Scientist: The target is an HTH hxlR-type domain-containing protein from a Thermoprotei archaeon. Its site is a helical surface mixing hydrophobic and charged side chains, and the binder is an antibody Fv.

The target sequence: MLRMGRNHIAVLIKLALKGEMLFTEIRRLTQGPYHYTEGILLDLKQWGLIEERRSGRKRVFKLTEKGKEIASFYLRFASQT

The starting antibody: VH: QVQLVQSGAEVKKPGSSVKVSCKASGGTISNLIISWVRQAPGQGLEWMGWILSFVNVTNYAQKFQGRVIITADESSNTAYMELNSLKSEDTAVYYCAKLSFLGDDSHPGYLGGVMEIWGQGTMVTVSS VL: DIVLTQTPLSLPVSLGDQASISCRSSQSLLDSYGITDLHWYLQKPGQSPKLLIYKVSNRASGVPDRFSGSGSGTDFTLKISRVEAEDLGVYFCSQNDGIKPYTFGAGTKLELK

Computed backbone of the complex, before any changes:
């Protein structure tokens, strides 16, 4: 059982669409304080759904294969209900 | 069965904005992926973007990024497409459509879909 | 963006004829999952488009079996075995994989001679 909220799902879907996102782009999506966005990203990393790398001073995020599975599941589930 | 009913025709001046509505019945708008497509007179189809509103995710075509805003309102079960800074070449019929995932989509990374159910279209005319 | 080129742009027929419409893509539509996201829509005069065929060859609900789709890679064909009056209109092929921008062919107008 994952305690996944709307913003966890939104981040997964947006990463599936864009491939990669910067922390600053994800923060605009979550519309919350720094610590809130960091908490969502830590949850997703801990669940094995995203991975982070550095590009210079930038924090870059992308989906793992399991993350792609979860993102596509939510899109298909939404389209069926 | 989901049905989509759009707002009526509009005549607009260049530089203004238009907001077309797409009301769903037979389904809850927040659970649908609503796509927007336009068709200039005598021309083909052009995808503008889609929304999945329960998570407030939008996906816009590059051509319209910065000019189009796609939204949804759960209380009225209605999606909206707003196009700003109108020009004469924006004269078109604007359609909303429900994106559906049909067939055996067994591969867990697959994101493809089809526009299965369409609204009736909304003519937007931009003239001076 | 993926360009879809339809031929012919206009296809005059008599009722009862077999009709064949081609769609060629600028690159292969076979994805890494083995899925080909090539679809066909019909727009009858004064109406919105309607889904006919999805994923190359699958008929949408309520579509008669006189419609068939085929092809692979970059070359795709829609066939109508015996044209009826309700089949007249403009046929569009389309592609999307959910990631790339959705694109459509310019359309093929099926019309009476």
């Amino acid at each position: 059982m994952l305690r996944m909220g709307r913003n966890h799902i939104a981040v997964l879907i947006k990463l599936a669409l864009k491939g990669e996102m910067l922390f600053t782009e994800i923060r605009r999506l979550t519309q919350g304080p720094y610590h809130y966005t960091e908490g969502i990203l830590l949850d997703l990393k801990q669940w094995g759904l995203i991975e982070e790398r550095r590009s210079g001073r930038k924090r870059v995020f992308k989906l793992t294969e399991k993350g792609k599975e979860i993102a596509s599941f939510y899109l298909r589930f939404a389209s069926q209900t | 069965q989901v049905q989509l009913v759009q707002s009526g025709a509009e005549v607009k001046k260049p530089g203004s904005s238009v907001k077309v509505s797409c009301k769903a019945s037979g389904g809850t708008i927040s659970n649908l992926i609503i796509s927007w497509v336009r068709q200039a007179p005598g021309q083909g189809l052009e995808w503008m973007g889609w929304i999945l509103s329960f998570v407030n995710v939008t996906n816009y075509a590059q051509k319209f990024q910065g000019r189009v805003i796609i939204t949804a309102d759960e209380s009225s079960n209605t999606a909206y497409m707003e196009l700003n800074s109108l020009k004469s070449e924006d004269t078109a019929v604007y359609y909303c459509a429900k994106l559906s995932f049909l067939g055996d989509d067994s591969h867990p990374g697959y994101l493809g879909g089809v526009m299965e159910i369409w609204g009736q279209g909304t003519m937007v005319t931009v003239s001076s | 963006d993926i360009v879809l080129t339809q031929t012919p742009l206009s296809l005059p027929v008599s009722l009862g004829d077999q009709a064949s419409i081609s769609c060629r893509s600028s690159q292969s539509l076979l994805d890494s999952y083995g899925i080909t996201d090539l679809h066909w829509y019909l727009q009858k005069p004064g109406q919105s488009p309607k889904l006919l065929i999805y994923k190359v060859s699958n008929r949408a609900s309520g579509v008669p079996d006189r419609f068939s789709g085929s092809g692979s890679g970059t070359d795709f064909t829609l066939k109508i075995s015996r044209v009826e009056a309700e089949d007249l209109g403009v046929y569009f092929c389309s592609q999307n994989d959910g990631i790339k921008p959705y694109t459509f062919g310019a359309g093929t107008k099926l019309e009476l001679k």

Colleague: The structures and binding effects here all come from computation, not measurement. H: and L: mark the antibody's heavy and light chains, each numbered sequentially, and unprefixed residues belong to the target. Each candidate is compared with the template, the best design so far.

Scientist: What does H:Phe54Ser do in CDR-H2?

Colleague: It is predicted to be advantageous and becomes the template. The backbone hydrogen bond to Arg6 survives, although H:Val55 loses contact with Ala10. The ring seems dispensable, but the contacts don't explain the gain.

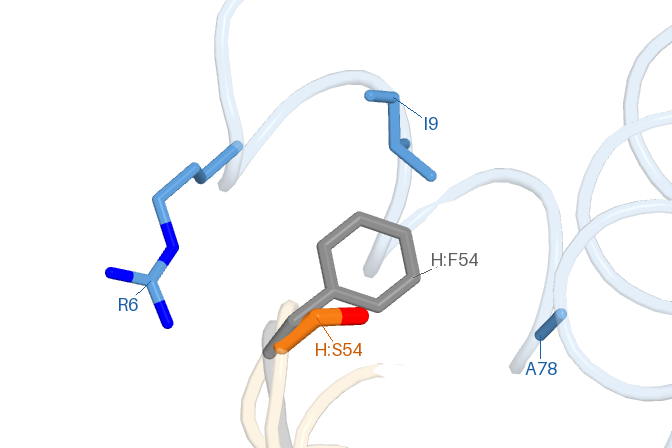
H:Phe54Ser near Arg6, Ile9 and Ala78, with the old side chain gray, the new one orange and target residues blue. Each close-up shows one of several predicted models, with close polar atoms joined by dashes; the text counts only contacts that most of the models share.

Scientist: And H:Ser106Asp, in CDR-H3?

Colleague: It ranks about the same, so the template stays. Serine only grazes Arg76, and aspartate finds no steady contact despite its complementary charge.

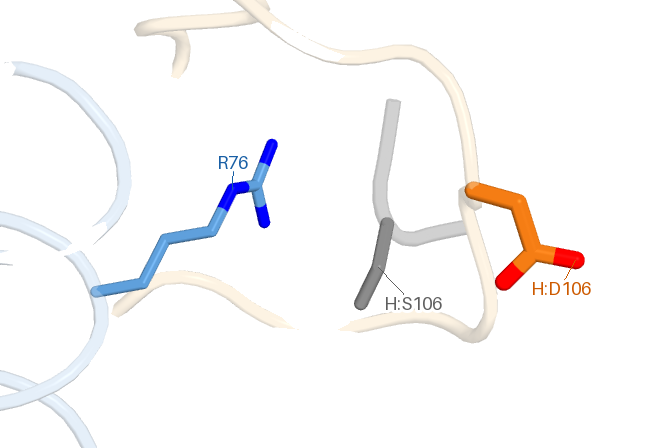
H:Ser106Asp beside the target's Arg76.

Scientist: How does H:Leu52Ile fare in CDR-H2?

Colleague: It ranks far lower. Leucine rests against Ala78, whereas the isoleucine candidate cannot be placed reliably on the target. Branching nearer the backbone may fit poorly, but there are no trustworthy contacts to check.

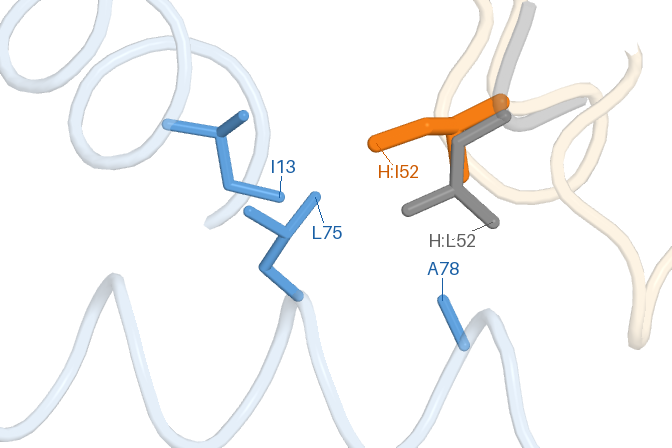
H:Leu52Ile with target residues Ile13, Leu75 and Ala78.

Scientist: What about a ring there, H:Leu52Phe?

Colleague: That candidate is predicted to bind more weakly. Phenylalanine keeps the Ala78 contact and also reaches Ile13 and Leu75. Both replacements are hydrophobic, which suggests that leucine's particular shape matters.

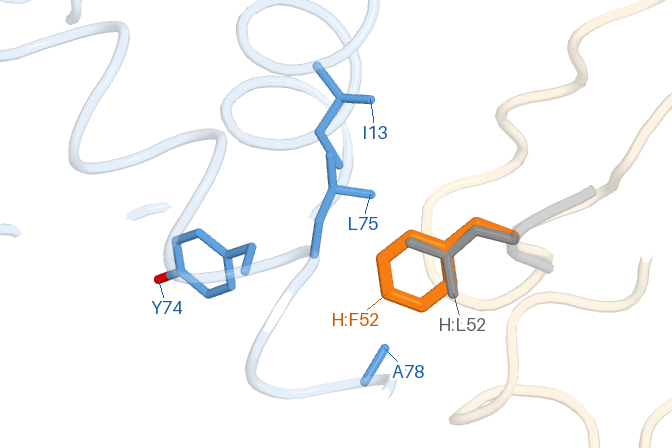
H:Leu52Phe among target residues Ile13, Tyr74, Leu75 and Ala78.

Scientist: What happens with H:Ile33Asn in CDR-H1?

Colleague: The predicted effect is negative. Isoleucine sits against Leu75, while asparagine only brushes Leu75, Ala78 and Ser79. H:His107 gains a backbone hydrogen bond to Arg76, but that apparently cannot replace the hydrophobic packing.

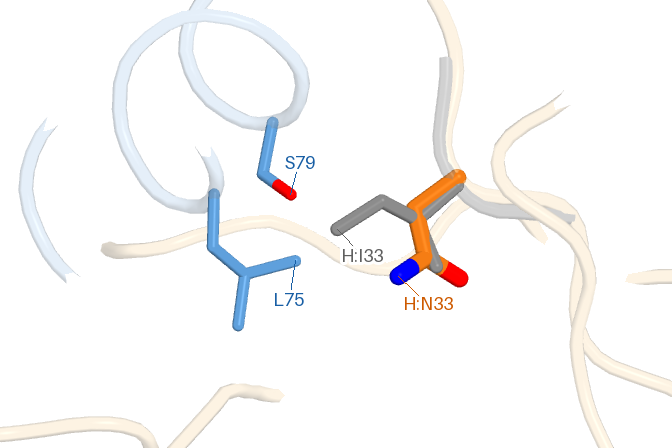
H:Ile33Asn near the target's Leu75 and Ser79.

Scientist: And H:Val55Pro, back in CDR-H2?

Colleague: The calculation disfavors it. Valine contacts Ile9, and proline adds Arg6, Ala10 and Ile13, but H:Ser54 loses its backbone hydrogen bond to Arg6. Proline's ring may constrain the loop unfavorably.

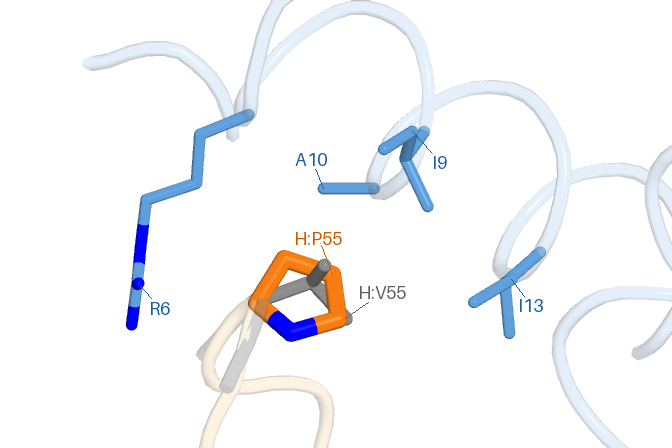
H:Val55Pro with target residues Arg6, Ile9, Ala10 and Ile13.

Scientist: What does L:Ile99Gln do in CDR-L3?

Colleague: It is predicted to be tolerated, ranking about level, and is not carried forward. Isoleucine skims Ala16 and Leu17, while glutamine hydrogen-bonds to the Ala16 backbone. The cost of taking its amide out of water may offset that bond.

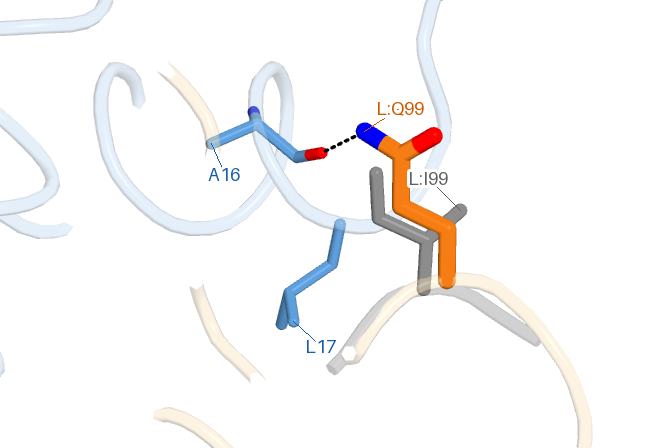
L:Ile99Gln beside the target's Ala16 and Leu17.

Scientist: How about H:Ser100Thr in CDR-H3?

Colleague: This candidate is predicted to bind much more tightly and becomes the template, retaining H:Ser54. Either residue makes only glancing contact with Ser79, but H:Asp105 recovers a salt bridge to Arg76 that is present in the starting design. Threonine's extra methyl group may act indirectly, settling the loop in a shape that pairs those charges.

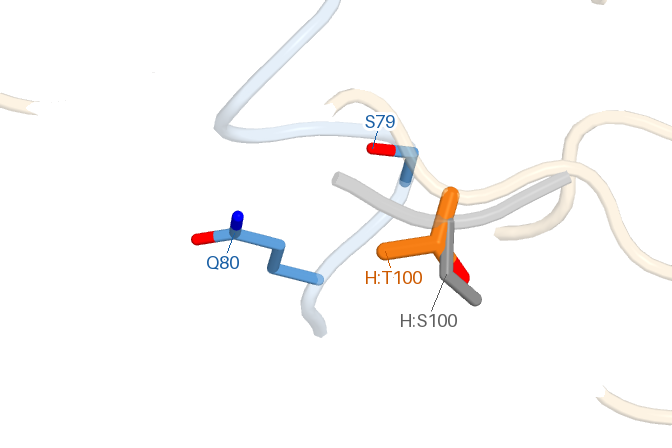
H:Ser100Thr near the target's Ser79 and Gln80.

Scientist: Further along that loop, what comes of H:Leu111Gly?

Colleague: It is predicted to be severely damaging. Leucine lies against Ala16 and Ser72, while glycine holds no steady contact. The H:Asp105 salt bridge disappears, as do the contacts of H:Val57 with Lys14 and H:Pro108 with Glu69. New packing by H:Ile33, H:Val55 and L:Ile99 does not compensate, which suggests that leucine anchors the loop.

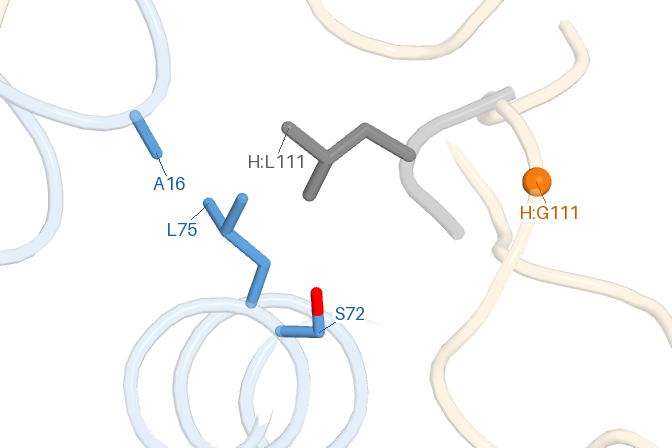
H:Leu111Gly with target residues Ala16, Ser72 and Leu75.

Scientist: And adding a hydroxyl in CDR-H3, with H:Phe101Tyr?

Colleague: It ranks lower. Tyrosine keeps phenylalanine's Leu75 contact and backbone hydrogen bond to Ser79, adding packing against Arg76 and Ser79 and a backbone bond to Gln80. These contacts don't account for the decline.

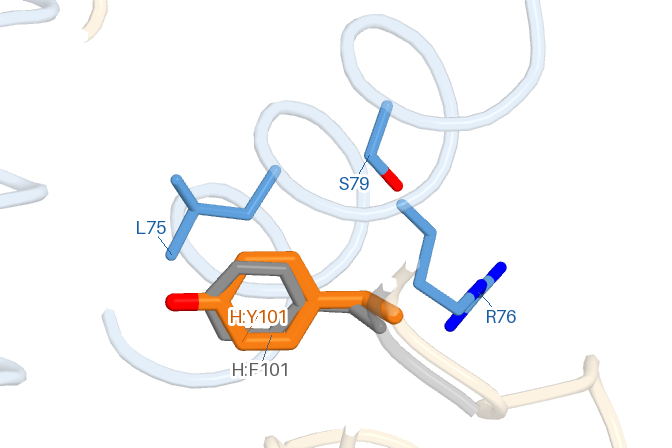
H:Phe101Tyr beside target residues Leu75, Arg76 and Ser79.

Scientist: What is the call on H:Ser53Ala in CDR-H2?

Colleague: The predicted effect is neutral, and the template is unchanged. Serine's backbone hydrogen bond to Arg6 gives way to a faint contact, so that bond appears dispensable.

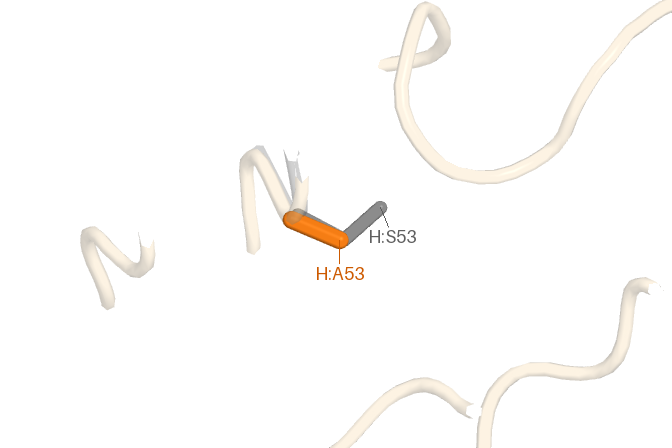
H:Ser53Ala, with no target residue close enough to draw.

Scientist: And H:Asn59Leu, in the same loop?

Colleague: The calculation strongly disfavors it. Both side chains lean against Leu17, so the contacts leave this unexplained. Asparagine's polar amide may serve a role that leucine cannot, even beside a hydrophobic partner.

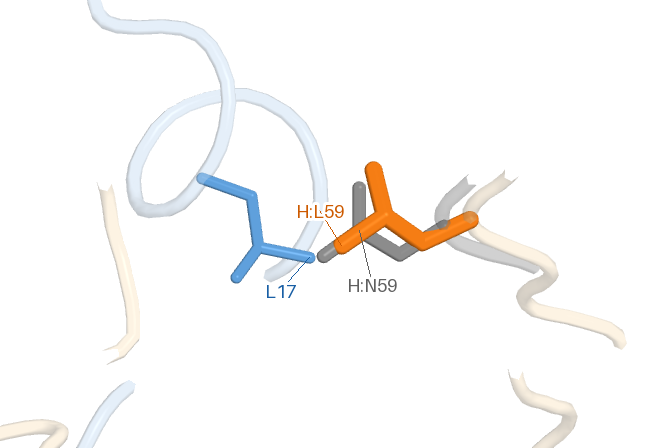
H:Asn59Leu next to the target's Leu17.

Scientist: How does H:Asp104Phe do in CDR-H3?

Colleague: Binding is predicted to be weaker. Either residue only grazes Arg76, but H:Asp105 loses its salt bridge and H:Gly109 its backbone hydrogen bond to Ser72. Trading a charge for a bulky ring probably disturbs the loop.

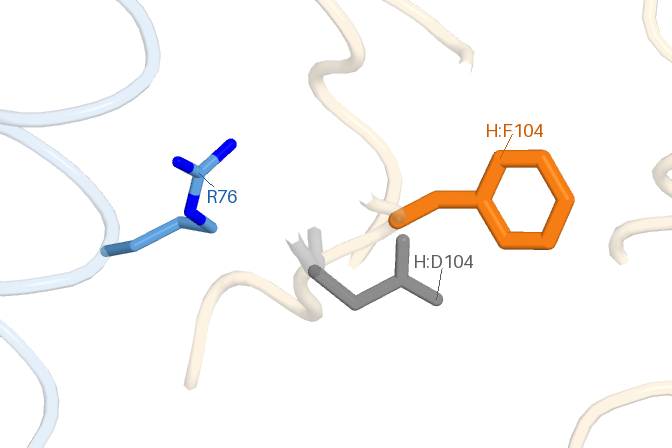
H:Asp104Phe near the target's Arg76.

Scientist: What about H:Val55Tyr in CDR-H2?

Colleague: It ranks lower. In this template valine contacts Arg6 and Ile9. Tyrosine adds Ala10 and Ile13, while H:Val57 loses contact with Lys14. As with proline, broader contact here seems to come at a neighbor's expense.

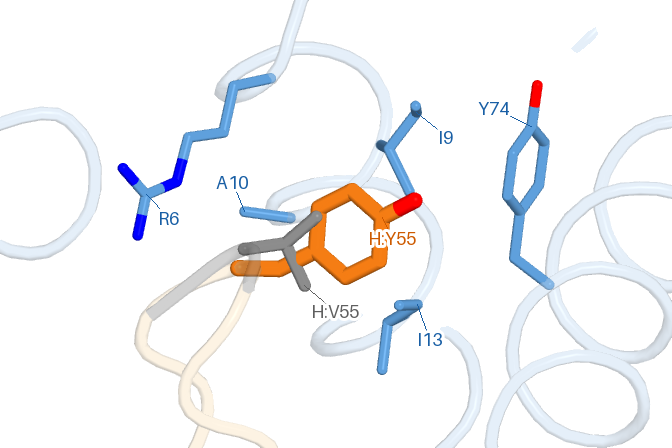
H:Val55Tyr among target residues Arg6, Ile9, Ala10, Ile13 and Tyr74.

Scientist: And nearby, H:Ser53Thr?

Colleague: It is predicted to be damaging. The backbone hydrogen bond to Arg6 fades to a light touch. Alanine loses that bond without penalty, so threonine's branched bulk is the likelier cause.

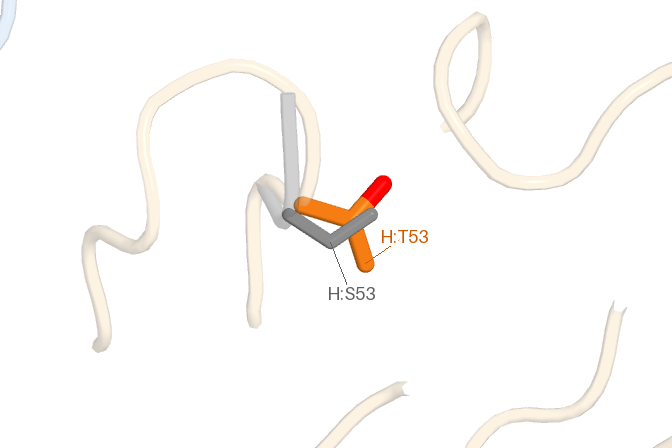
H:Ser53Thr, with no target residue near enough to show.

Scientist: What follows from H:Gly109Tyr in CDR-H3?

Colleague: The predicted effect is negative. Glycine's backbone hydrogen bond to Ser72 is exchanged for hydrogen bonds to Glu65 and Glu69 and packing against Lys68 and Glu69. H:Leu111 also loses Ala16. Glycine may let the loop lie close to the helix in a way tyrosine cannot.

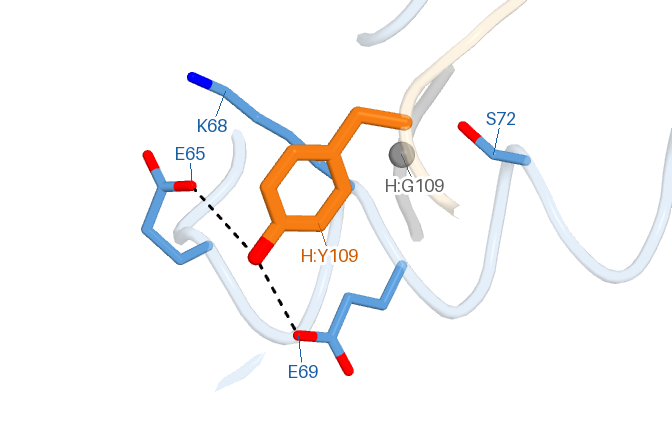
H:Gly109Tyr with target residues Glu65, Lys68, Glu69 and Ser72.

Scientist: How does H:Leu111Val compare with the template?

Colleague: It is predicted to bind far more weakly. Valine touches Ser72 and Leu75, whereas leucine spans Ala16 and Ser72. Together with the glycine candidate, this suggests that the position needs enough reach to meet Ala16.

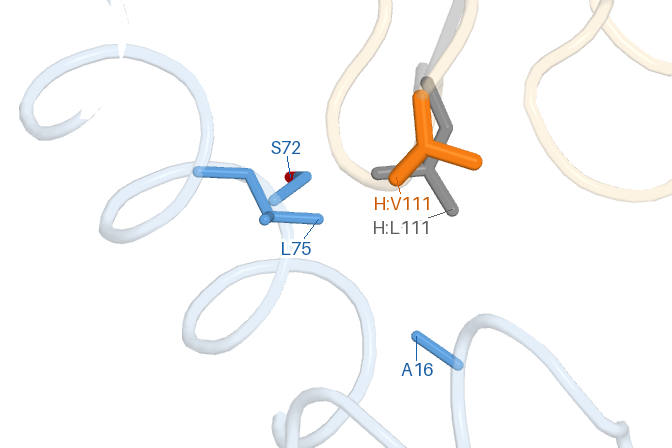
H:Leu111Val near target residues Ala16, Ser72 and Leu75.

Scientist: And H:Gly103Pro, also in CDR-H3?

Colleague: It is disfavored by the calculation. Glycine's backbone hydrogen bond to Arg6 dwindles to a marginal contact, and the H:Asp105 salt bridge is lost, although H:Pro108 gains a backbone bond to Arg76. Proline's rigidity probably rearranges the loop around that arginine.

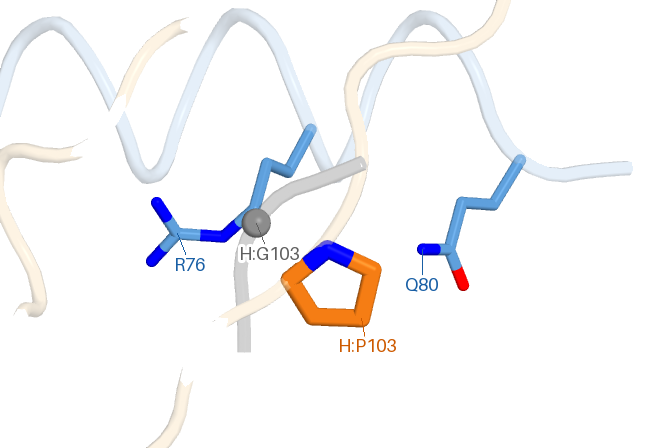
H:Gly103Pro beside the target's Arg76 and Gln80.

Scientist: Which design comes out best overall?

Colleague: The one carrying H:Phe54Ser and H:Ser100Thr. It ranks far higher than the start, and its interface is predicted with confidence.

Its sequence: VH: QVQLVQSGAEVKKPGSSVKVSCKASGGTISNLIISWVRQAPGQGLEWMGWILSSVNVTNYAQKFQGRVIITADESSNTAYMELNSLKSEDTAVYYCAKLTFLGDDSHPGYLGGVMEIWGQGTMVTVSS VL: DIVLTQTPLSLPVSLGDQASISCRSSQSLLDSYGITDLHWYLQKPGQSPKLLIYKVSNRASGVPDRFSGSGSGTDFTLKISRVEAEDLGVYFCSQNDGIKPYTFGAGTKLELK

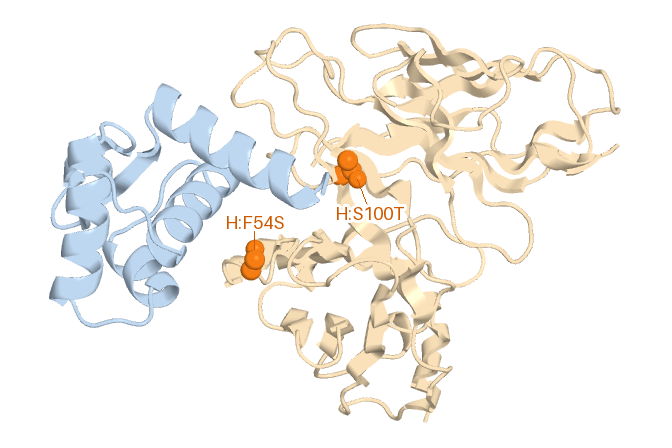
The whole final complex, with the target pale blue, the binder pale orange and the side chains that differ from the start as orange spheres.

Scientist: So what does this target want from a binder?

Colleague: The predictions favor closely fitted hydrophobic side chains, supported by backbone hydrogen bonds. In CDR-H2, that means H:Trp50 against Leu17, H:Leu52 against Ala78, and compact H:Val55 and H:Val57 along the helix from Arg6 to Lys14. They also favor small residues at H:53 and H:54 near Arg6, and polar H:Asn59 beside Leu17.

In CDR-H3, they favor H:Phe101 against Leu75, H:Leu111 reaching Ala16 and Ser72, and acidic H:Asp105 paired with Arg76. H:Thr100, H:Gly103, H:Asp104 and H:Gly109 appear to support that loop's shape.

They argue against shortening H:Leu111, reshaping H:Leu52, putting leucine at H:59 or asparagine at H:33, and introducing prolines or aromatic rings where these were tried. Extra contacts alone are a poor guide, since several candidates touch more of the target and still rank lower.